# Fitting a minibinder to a Priestia PAS domain

The target, from a PAS domain-containing protein of Priestia: MKDYMLEFFPYSYFKINSKGSILVNSKRAHALFNIPLDLLTIIHIDDQPRALELLTSFAHNEPLTTSLRLRMVNGSFIDFTCTINWEQSIGHLVCIEKTPLVS

The starting design, a minibinder of 63 residues: QLAVLFLKLYAEVDKNDEPPDEEIRKKASELQKGFESGDERKIISVLRELKRLLRRRRRRRRR

Structure prediction before any mutation:
């Protein structure tokens, strides 16, 4: 089930634990990023405090959305709208480019 | 909006251990087509329906 849905999903998805370890990622995420063991590794240094807020938001029952600059496979940083929803200690994170460059 | 609906869908997918049946595969294909056409209303409708189907299937088959 998960592999089938992750193949069709057009956005970057990450399943993470409360420490930010990446457990599962979508095909789109694999195409855009060098997938690390730790999500914080691809986040811009100036955005680390906001990223930590996402990771510590597991105590809330509501999704949290913020902007994070993520390092792409080519080394450049792109601004993404990142939304996380926690179910217990498992986070479901979706990252969508804020200004998609479609050609 | 769409991001929240996707997150809730993936939470249901993560809880569902069985392979997709024909109905779920059809809805997943409709979702992909909605994204390709940029039809936001269709995307929202399909996402909600997929979530409902996955919840119903999980509840029926869970012991």
């Amino acid at each position: 089930m998960k592999d089938y849905m992750l193949e069709f999903f057009p956005y970057s998805y990450f399943k993470i634990n409360s420490k930010g370890s990446i457990l599962v990622n979508s095909k789109r995420a694999h195409a855009l990023f060098n997938i690390p063991l730790d999500l914080l590794t691809i986040i811009h240094i100036d955005d680390q405090p906001r990223a930590l807020e996402l990771l510590t938001s597991f105590a809330h029952n509501e999704p949290l959305t913020t902007s994070l600059r993520l390092r792409m496979v080519n080394g450049s940083f792109i601004d993404f709208t990142c939304t996380i929803n926690w179910e217990q200690s498992i986070g479901h994170l979706v990252c969508i480019e804020k200004t998609p460059l479609v050609s | 909006q769409l991001a929240v609906l996707f997150l809730k869908l993936y939470a249901e997918v993560d809880k569902n251990d069985e392979p997709p049946d024909e109905e779920i595969r059809k809805k997943a294909s409709e979702l992909q087509k909605g994204f390709e056409s940029g039809d936001e209303r269709k995307i929202i409708s399909v996402l909600r329906e997929l979530k409902r189907l996955l919840r119903r299937r999980r509840r029926r088959r869970r012991r």

The site combined a stretch of the target's sheet, including Thr83, Asn85, His92 and Val94, with its N-terminal helix and the neighboring loop around Phe9. The binder's first helix lay against both regions, while a loop and its second helix met the N-terminal portion. All structures and binding effects described here were computed, and none was measured.

A script chose the replacements, and each round was built on and compared with the current lead, the best design up to that point.

## The target's N-terminal helix

Round 1 made Ile24Tyr and Ala28Gly in the binder's second helix. Ile24 had grazed target Met1, and Ala28 had brushed target Tyr4 and Met5. By the model's reckoning, the variant bound about as well as the starting design, which remained the lead. Tyr24 settled against Met1, while Gly28 made no lasting contact. A gain may have offset a loss, or both changes may have mattered little.

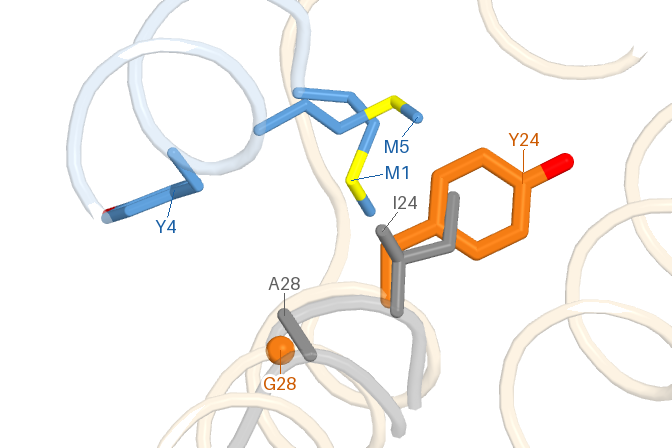
Ile24Tyr and Ala28Gly beside target Met1, Tyr4 and Met5, with old side chains in gray, new ones in orange and target residues in blue. The close-ups each come from a single predicted structure, whose polar contacts are dashed; the description keeps to bonds found in a majority of the models.

## The sheet and its surroundings

Round 2 made Leu7Val in the first helix, where the leucine had rested on target Thr83, Ile84, Asn85, His92, Leu93 and Val94. With this replacement, predicted affinity rose sharply, and the variant became the current lead. Valine kept all those neighbors except Ile84. Binder Lys8 now reached target Pro63 and Asn85, and binder Tyr10 reached target His92. The shorter side chain probably let the helix sit more comfortably on the sheet.

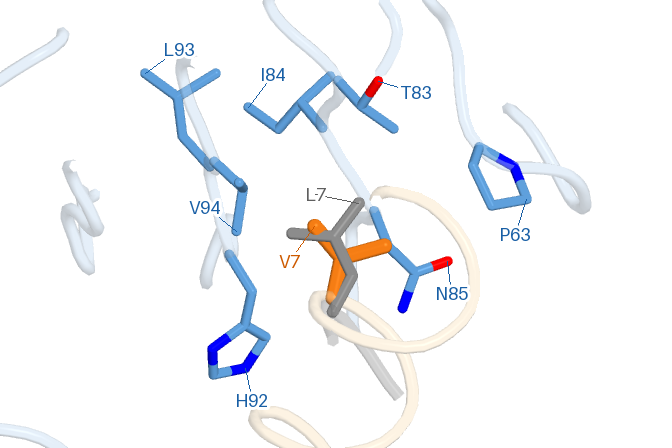
Leu7Val against target Thr83, Asn85, His92, Leu93 and Val94.

Round 3 tried Pro20Phe in the binder's loop, where proline had leaned on target Met1. Introduced alone, it gave a lower computed affinity and was dropped. Phenylalanine found no partner beyond Met1, and the new contacts of Lys8 with Asn85 and Tyr10 with His92 disappeared. In this setting, the ring may have disturbed the seating of the first helix.

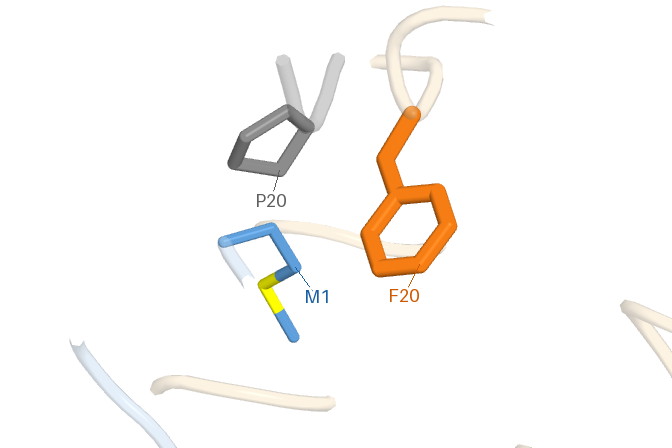
Pro20Phe next to target Met1.

Round 4 made Asp14Gln. The binder's aspartate had formed salt bridges with target Lys2 and Lys15 and lain against target His92. This variant fell far short of the current lead in the predictions. No reliable bound arrangement emerged, so its contacts could not be read. Glutamine is longer and uncharged, and losing the negative charge beside those lysines was the likely cause.

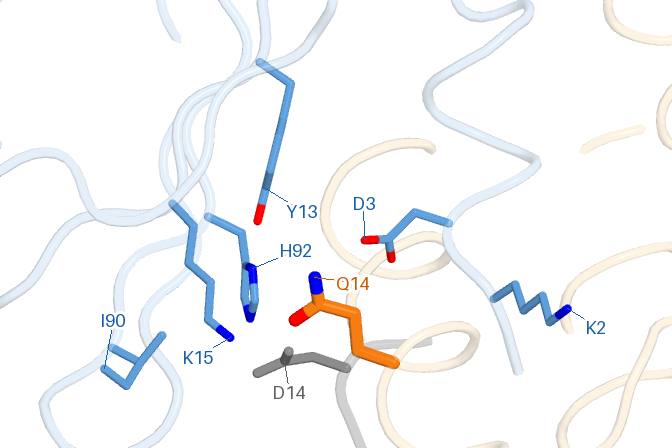
Asp14Gln with target Lys2, Lys15 and His92.

Round 5 paired Phe6Ser with Ala11Leu. Binder Phe6 had touched target Phe9 and Tyr11, and binder Ala11 had touched target Glu87 and His92. Where both were replaced, predicted affinity slipped, and the lead stood. The binder docked differently, with Ser6 scarcely reaching Phe9 and Leu11 lying on target Leu6 and Tyr13. Either the lost ring or the added bulk could have prompted the move.

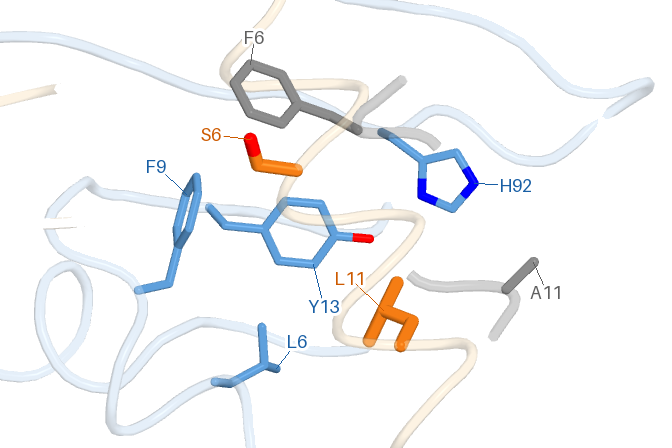
Phe6Ser and Ala11Leu near target Leu6, Phe9, Tyr13 and His92, with the old binder laid onto the new pose.

## Between the target's helix and sheet

Round 6 combined Tyr10Gln with Pro20Phe. Binder Tyr10 had spanned target Met5, Phe9, Tyr13 and His92, while Pro20 sat on target Met1. The model judged this variant a much stronger binder, and both replacements went into the new lead.

Gln10 kept Tyr13 and His92, and Phe20 spread across target Met1, Tyr4 and Met5. Binder Leu2 also gained target Phe9 and Tyr11, and binder Ala3 gained target Val94. Since Pro20Phe alone had fared worse, Tyr10Gln evidently mattered, perhaps by leaving room for the phenylalanine to reach Met5. It was never tested alone, so its effect may have depended on the pairing.

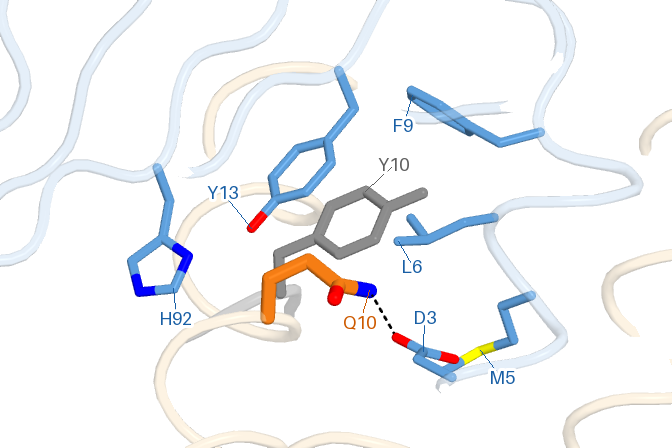
Tyr10Gln among target Met5, Phe9, Tyr13 and His92.

Round 7 brought Ala11Met, Val13Leu, Glu18Asp and Leu31Ile. Ala11 had contacted target Glu87 and Leu31 target Phe8, while Val13 had skimmed target Asp3 and Met5, and Glu18 target Met1. With these replacements, modelled affinity fell steeply, and the set was discarded. Met11 added target Asn85 and His92, Leu13 met target Lys2 and Met5, Ile31 shifted to Met5, and Asp18 had no regular partner. Binder Val7 lost target Leu93, so extra bulk may have displaced the first helix, though no single replacement could be blamed.

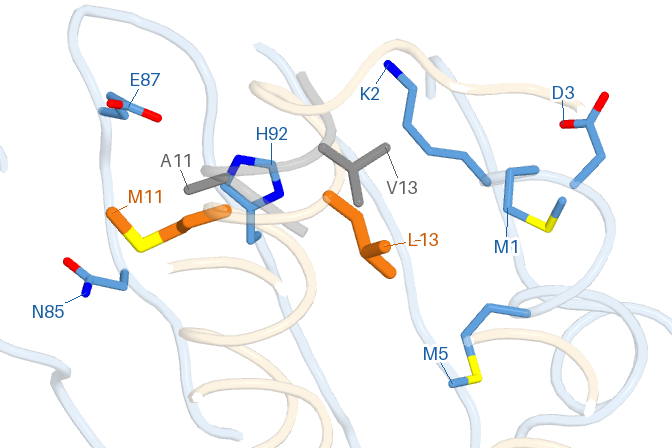
Ala11Met and Val13Leu near target Lys2, Met5, Asn85, Glu87 and His92.

## Along the binder's first helix

Round 8 tested Lys8Tyr, at a binder position that had rested on target Pro63. The replacement left predicted affinity essentially intact, and the lead kept its lysine. Tyrosine held Pro63 and added target Asn85, suggesting that extra contact at this edge was worth little.

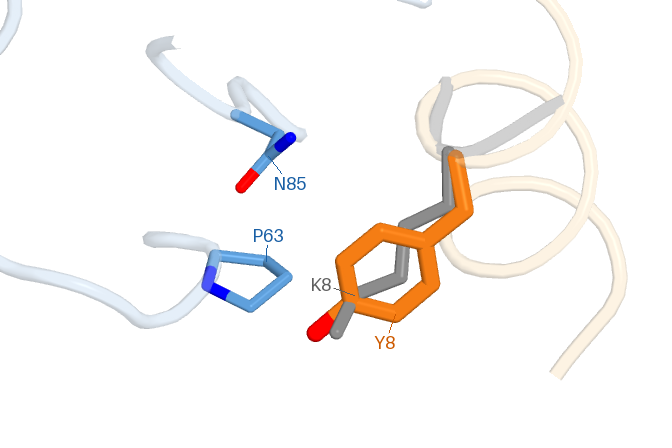
Lys8Tyr beside target Pro63 and Asn85.

Round 9 made Phe6Leu, Lys8Arg, Phe20His and Gln32Tyr. Binder Phe6 had nestled among target Leu6, Phe9, Tyr13 and Val94. Lys8 had touched target Pro63, Phe20 target Met1, Tyr4 and Met5, and Gln32 target Phe8. Against the current lead, this set was predicted to perform far worse and was rejected. Arg8 and Tyr32 kept their partners, but the leucine at position 6 gave up target Leu6 and Tyr13 while gaining Tyr11, and His20 made no stable contact. Weaker hydrophobic packing at positions 6 and 20 was a plausible explanation.

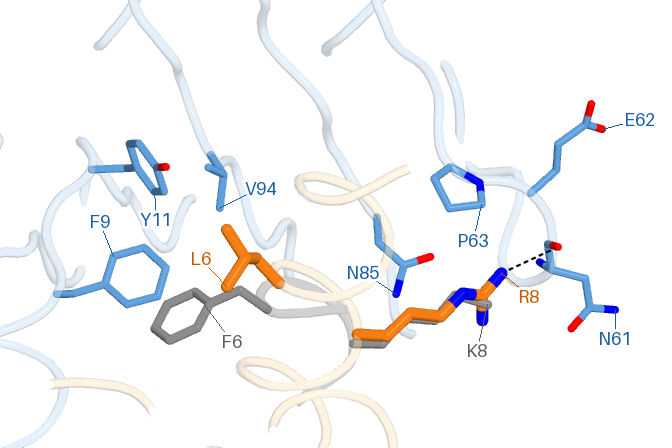
Phe6Leu and Lys8Arg with target Phe9, Tyr11, Pro63 and Val94.

Round 10 tried Val7Gln, where the binder's valine had sat on target Asn85, His92, Leu93 and Val94. Computed affinity declined, so valine stayed. Glutamine formed hydrogen bonds to the backbone of target Thr83 and His92 but lost Leu93, and binder Ala3, Phe6 and Lys8 each lost a partner. Like leucine before it, glutamine may have been too long here, and burying its polar amide would carry a further cost.

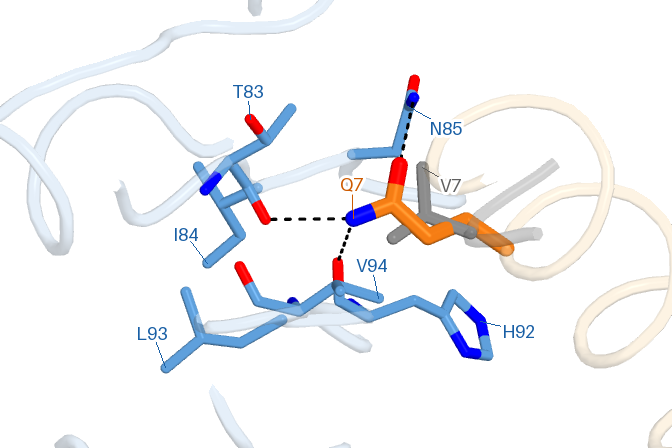
Val7Gln over target Thr83, Asn85, His92, Leu93 and Val94.

Round 11 made Val13Lys. The valine had only lightly touched target Asp3 and Met5. By the model's estimate, the variant was a weaker binder than the lead and was set aside. Lys13 formed a salt bridge with Asp3, while binder Ala28 lost target Tyr4. Exposed salt bridges often gain little over contact with water, and this one may have tugged the target's N-terminal helix out of position.

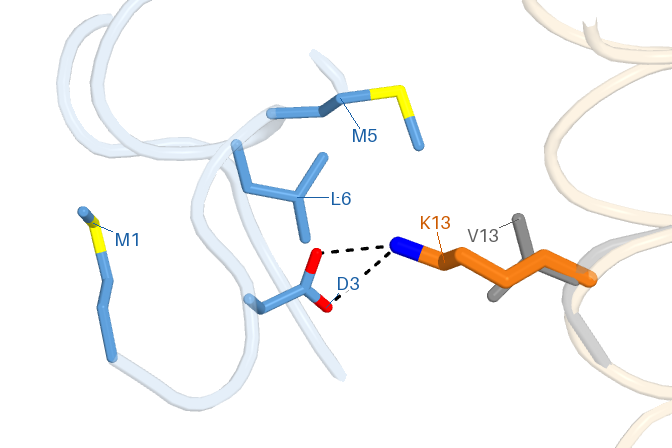
Val13Lys near target Asp3 and Met5.

Round 12 combined Ala3Arg, Phe6Ile, Val13Tyr and Leu31Ile. Ala3 had lain on target Thr83 and Val94, Phe6 in its pocket by target Phe9 and Tyr13, Val13 near target Asp3 and Met5, and Leu31 on target Phe8. Predicted affinity dropped heavily, and nothing was kept. Arg3 hydrogen-bonded to Thr83 and reached target Thr81 and Ile96, Tyr13 of the binder made only glancing contacts, and Ile31 moved to Phe9. Ile6 missed target Leu6 and Tyr13, so an underfilled pocket may again have contributed.

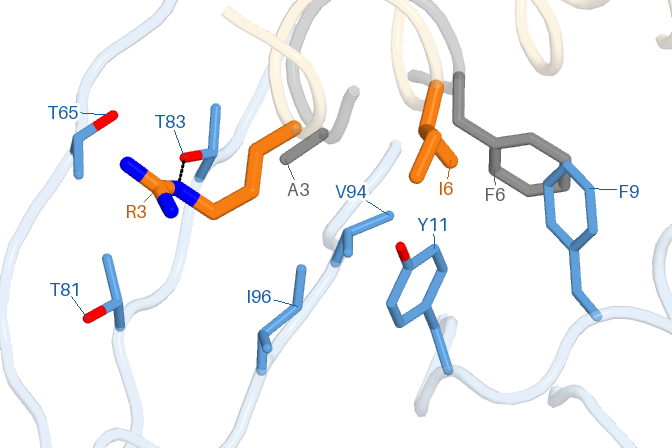
Ala3Arg and Phe6Ile with target Phe9, Tyr11, Thr81, Thr83, Val94 and Ile96.

## The edges of the site and the aromatic pocket

Round 13 made Val4Thr and Lys15Gln. Binder Val4 had touched target Pro63, and binder Lys15 had formed a salt bridge with target Glu87. Together, the replacements roughly conserved the expected affinity, leaving the lead unchanged. Thr4, similar in shape to valine, stayed on Pro63, while Gln15 only brushed Glu87. That salt bridge therefore seemed dispensable, unlike the charge at Asp14.

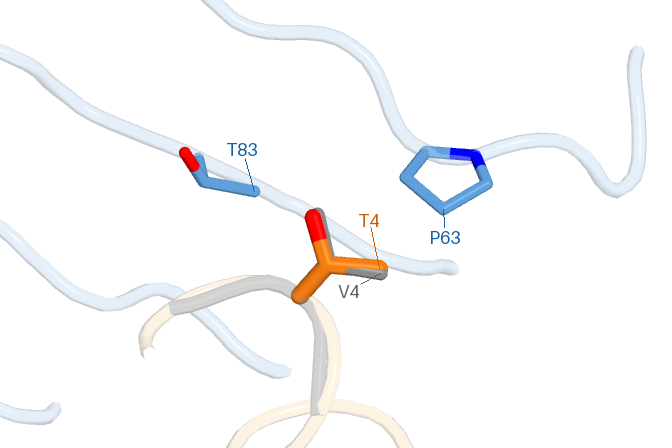
Val4Thr beside target Pro63 and Thr83.

Round 14 paired Phe6Tyr with Glu18Met. Phe6 had contacted target Leu6, Phe9, Tyr13 and Val94, and Glu18 had grazed target Met1. The pair ranked far below the lead in the predictions and was not adopted. Tyr6 hydrogen-bonded to the backbone of target Met5 but lost Leu6, Met18 had no consistent partner, and binder Leu31 lost target Phe8. The hydroxyl may have shifted the ring within its greasy pocket, although the loop replacement could also have hurt.

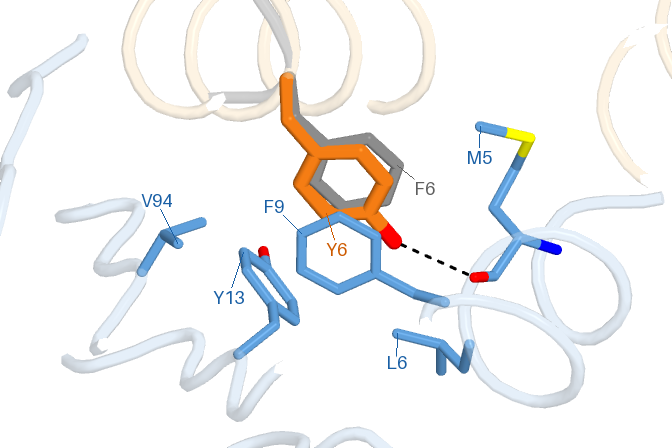
Phe6Tyr among target Met5, Leu6, Phe9, Tyr13 and Val94.

Round 15 tried Gln10Met and Pro19Ala. Gln10 had rested on target Tyr13 and His92, and Pro19 had just reached target Met1. With both in place, modelled affinity slipped, and the lead held. Met10 kept the same partners and Ala19 had none, while binder Leu2 lost target Phe9 and binder Phe6 lost target Leu6. Position 10 may have preferred a polar tip, or the loop may have needed proline's stiffness.

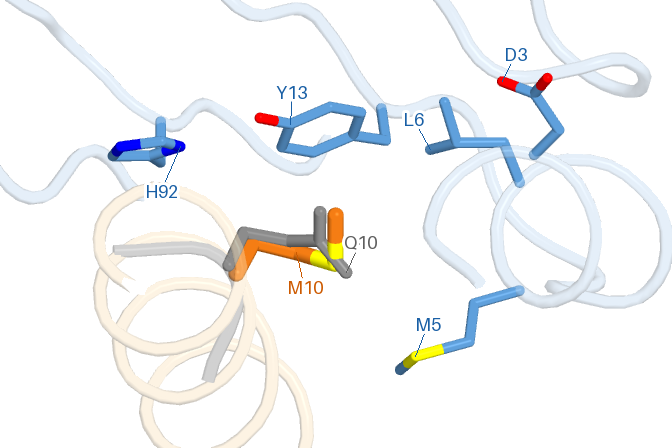
Gln10Met next to target Tyr13 and His92.

Round 16 made Gln1Asn, Val4Tyr, Lys8Phe and Gln32Leu. Gln1 had no settled contact, Val4 and Lys8 had shared target Pro63, and Gln32 had touched target Phe8. The model rated this variant a far weaker binder, and it was dropped. Asn1 remained free, Tyr4 of the binder added target Thr83 and a hydrogen bond to target Thr65, the new Phe8 added target Asn85, and Leu32 added target Tyr4. However, binder Leu2, Phe6 and Val7 each lost a partner. Crowding rings around Pro63 may have levered the helix away from its central contacts.

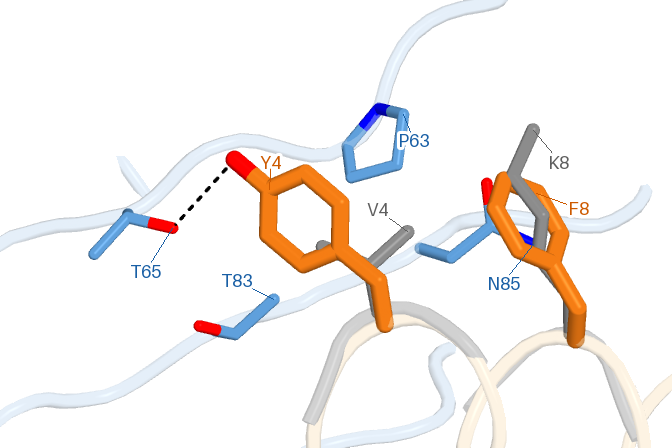
Val4Tyr and Lys8Phe around target Pro63, Thr65, Thr83 and Asn85.

## The binder's loop and second helix

Round 17 combined Asn16Phe, Asp17Glu, Ala28Ile and Gln32Arg. Neither loop residue had held a contact, while Ala28 had lain on target Tyr4 and Met5, and Gln32 on target Phe8. With these replacements, predicted affinity rose, and all were carried forward. Ile28 extended to Phe8, and Arg32 added packing and a hydrogen bond with Tyr4. Phe16 made a backbone hydrogen bond to target Lys2, and Glu17 stayed unengaged. Fuller coverage of the target's helix probably helped, though the individual contributions were not separated.

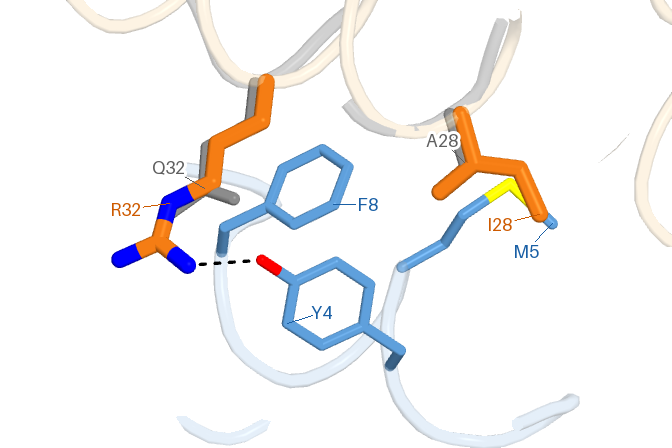
Ala28Ile and Gln32Arg against target Tyr4, Met5 and Phe8.

## What this target asks of a binder

The round 17 design was the best overall, with a confidently modelled interface and predicted binding far better than at the start. It carried Leu7Val, Tyr10Gln, Asn16Phe, Asp17Glu, Pro20Phe, Ala28Ile and Gln32Arg.

Its sequence: QLAVLFVKLQAEVDKFEEPFDEEIRKKISELRKGFESGDERKIISVLRELKRLLRRRRRRRRR

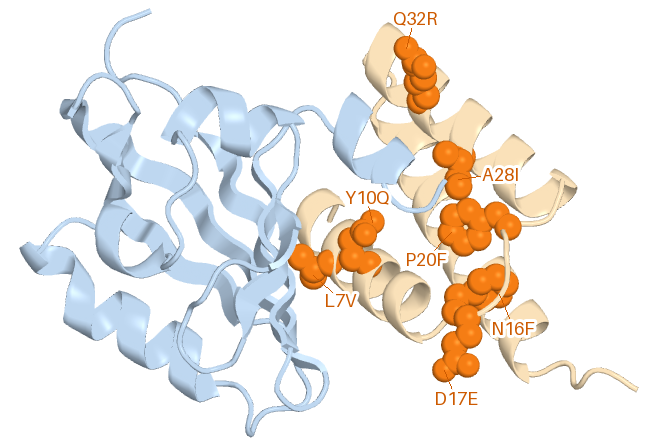
The final complex, with the target in pale blue, the binder in pale orange and side chains that differ from the start as orange spheres.

On the binder's first helix, the predictions favored a compact, nonpolar valine at position 7 against the sheet and a negatively charged aspartate at 14 beside target Lys15 and His92. They also favored phenylalanine at 6, against target Leu6, Phe9 and Tyr13. Every variant that replaced it fared worse, though each carried other changes.

Toward the target's N-terminus, they favored Gln10 together with Phe20. As part of a set, they also favored a branched hydrophobic residue at 28 and arginine at 32 over target Tyr4 and Phe8. Binder positions 4, 8 and 15 tolerated some change.

The predictions argued against longer side chains at 7, loss of the charge at 14 and lysine at 13, and more tentatively against bulk at 11 or paired rings at 4 and 8. New hydrogen bonds and salt bridges did not ensure better predicted binding, especially when the first helix gave up packing along the way.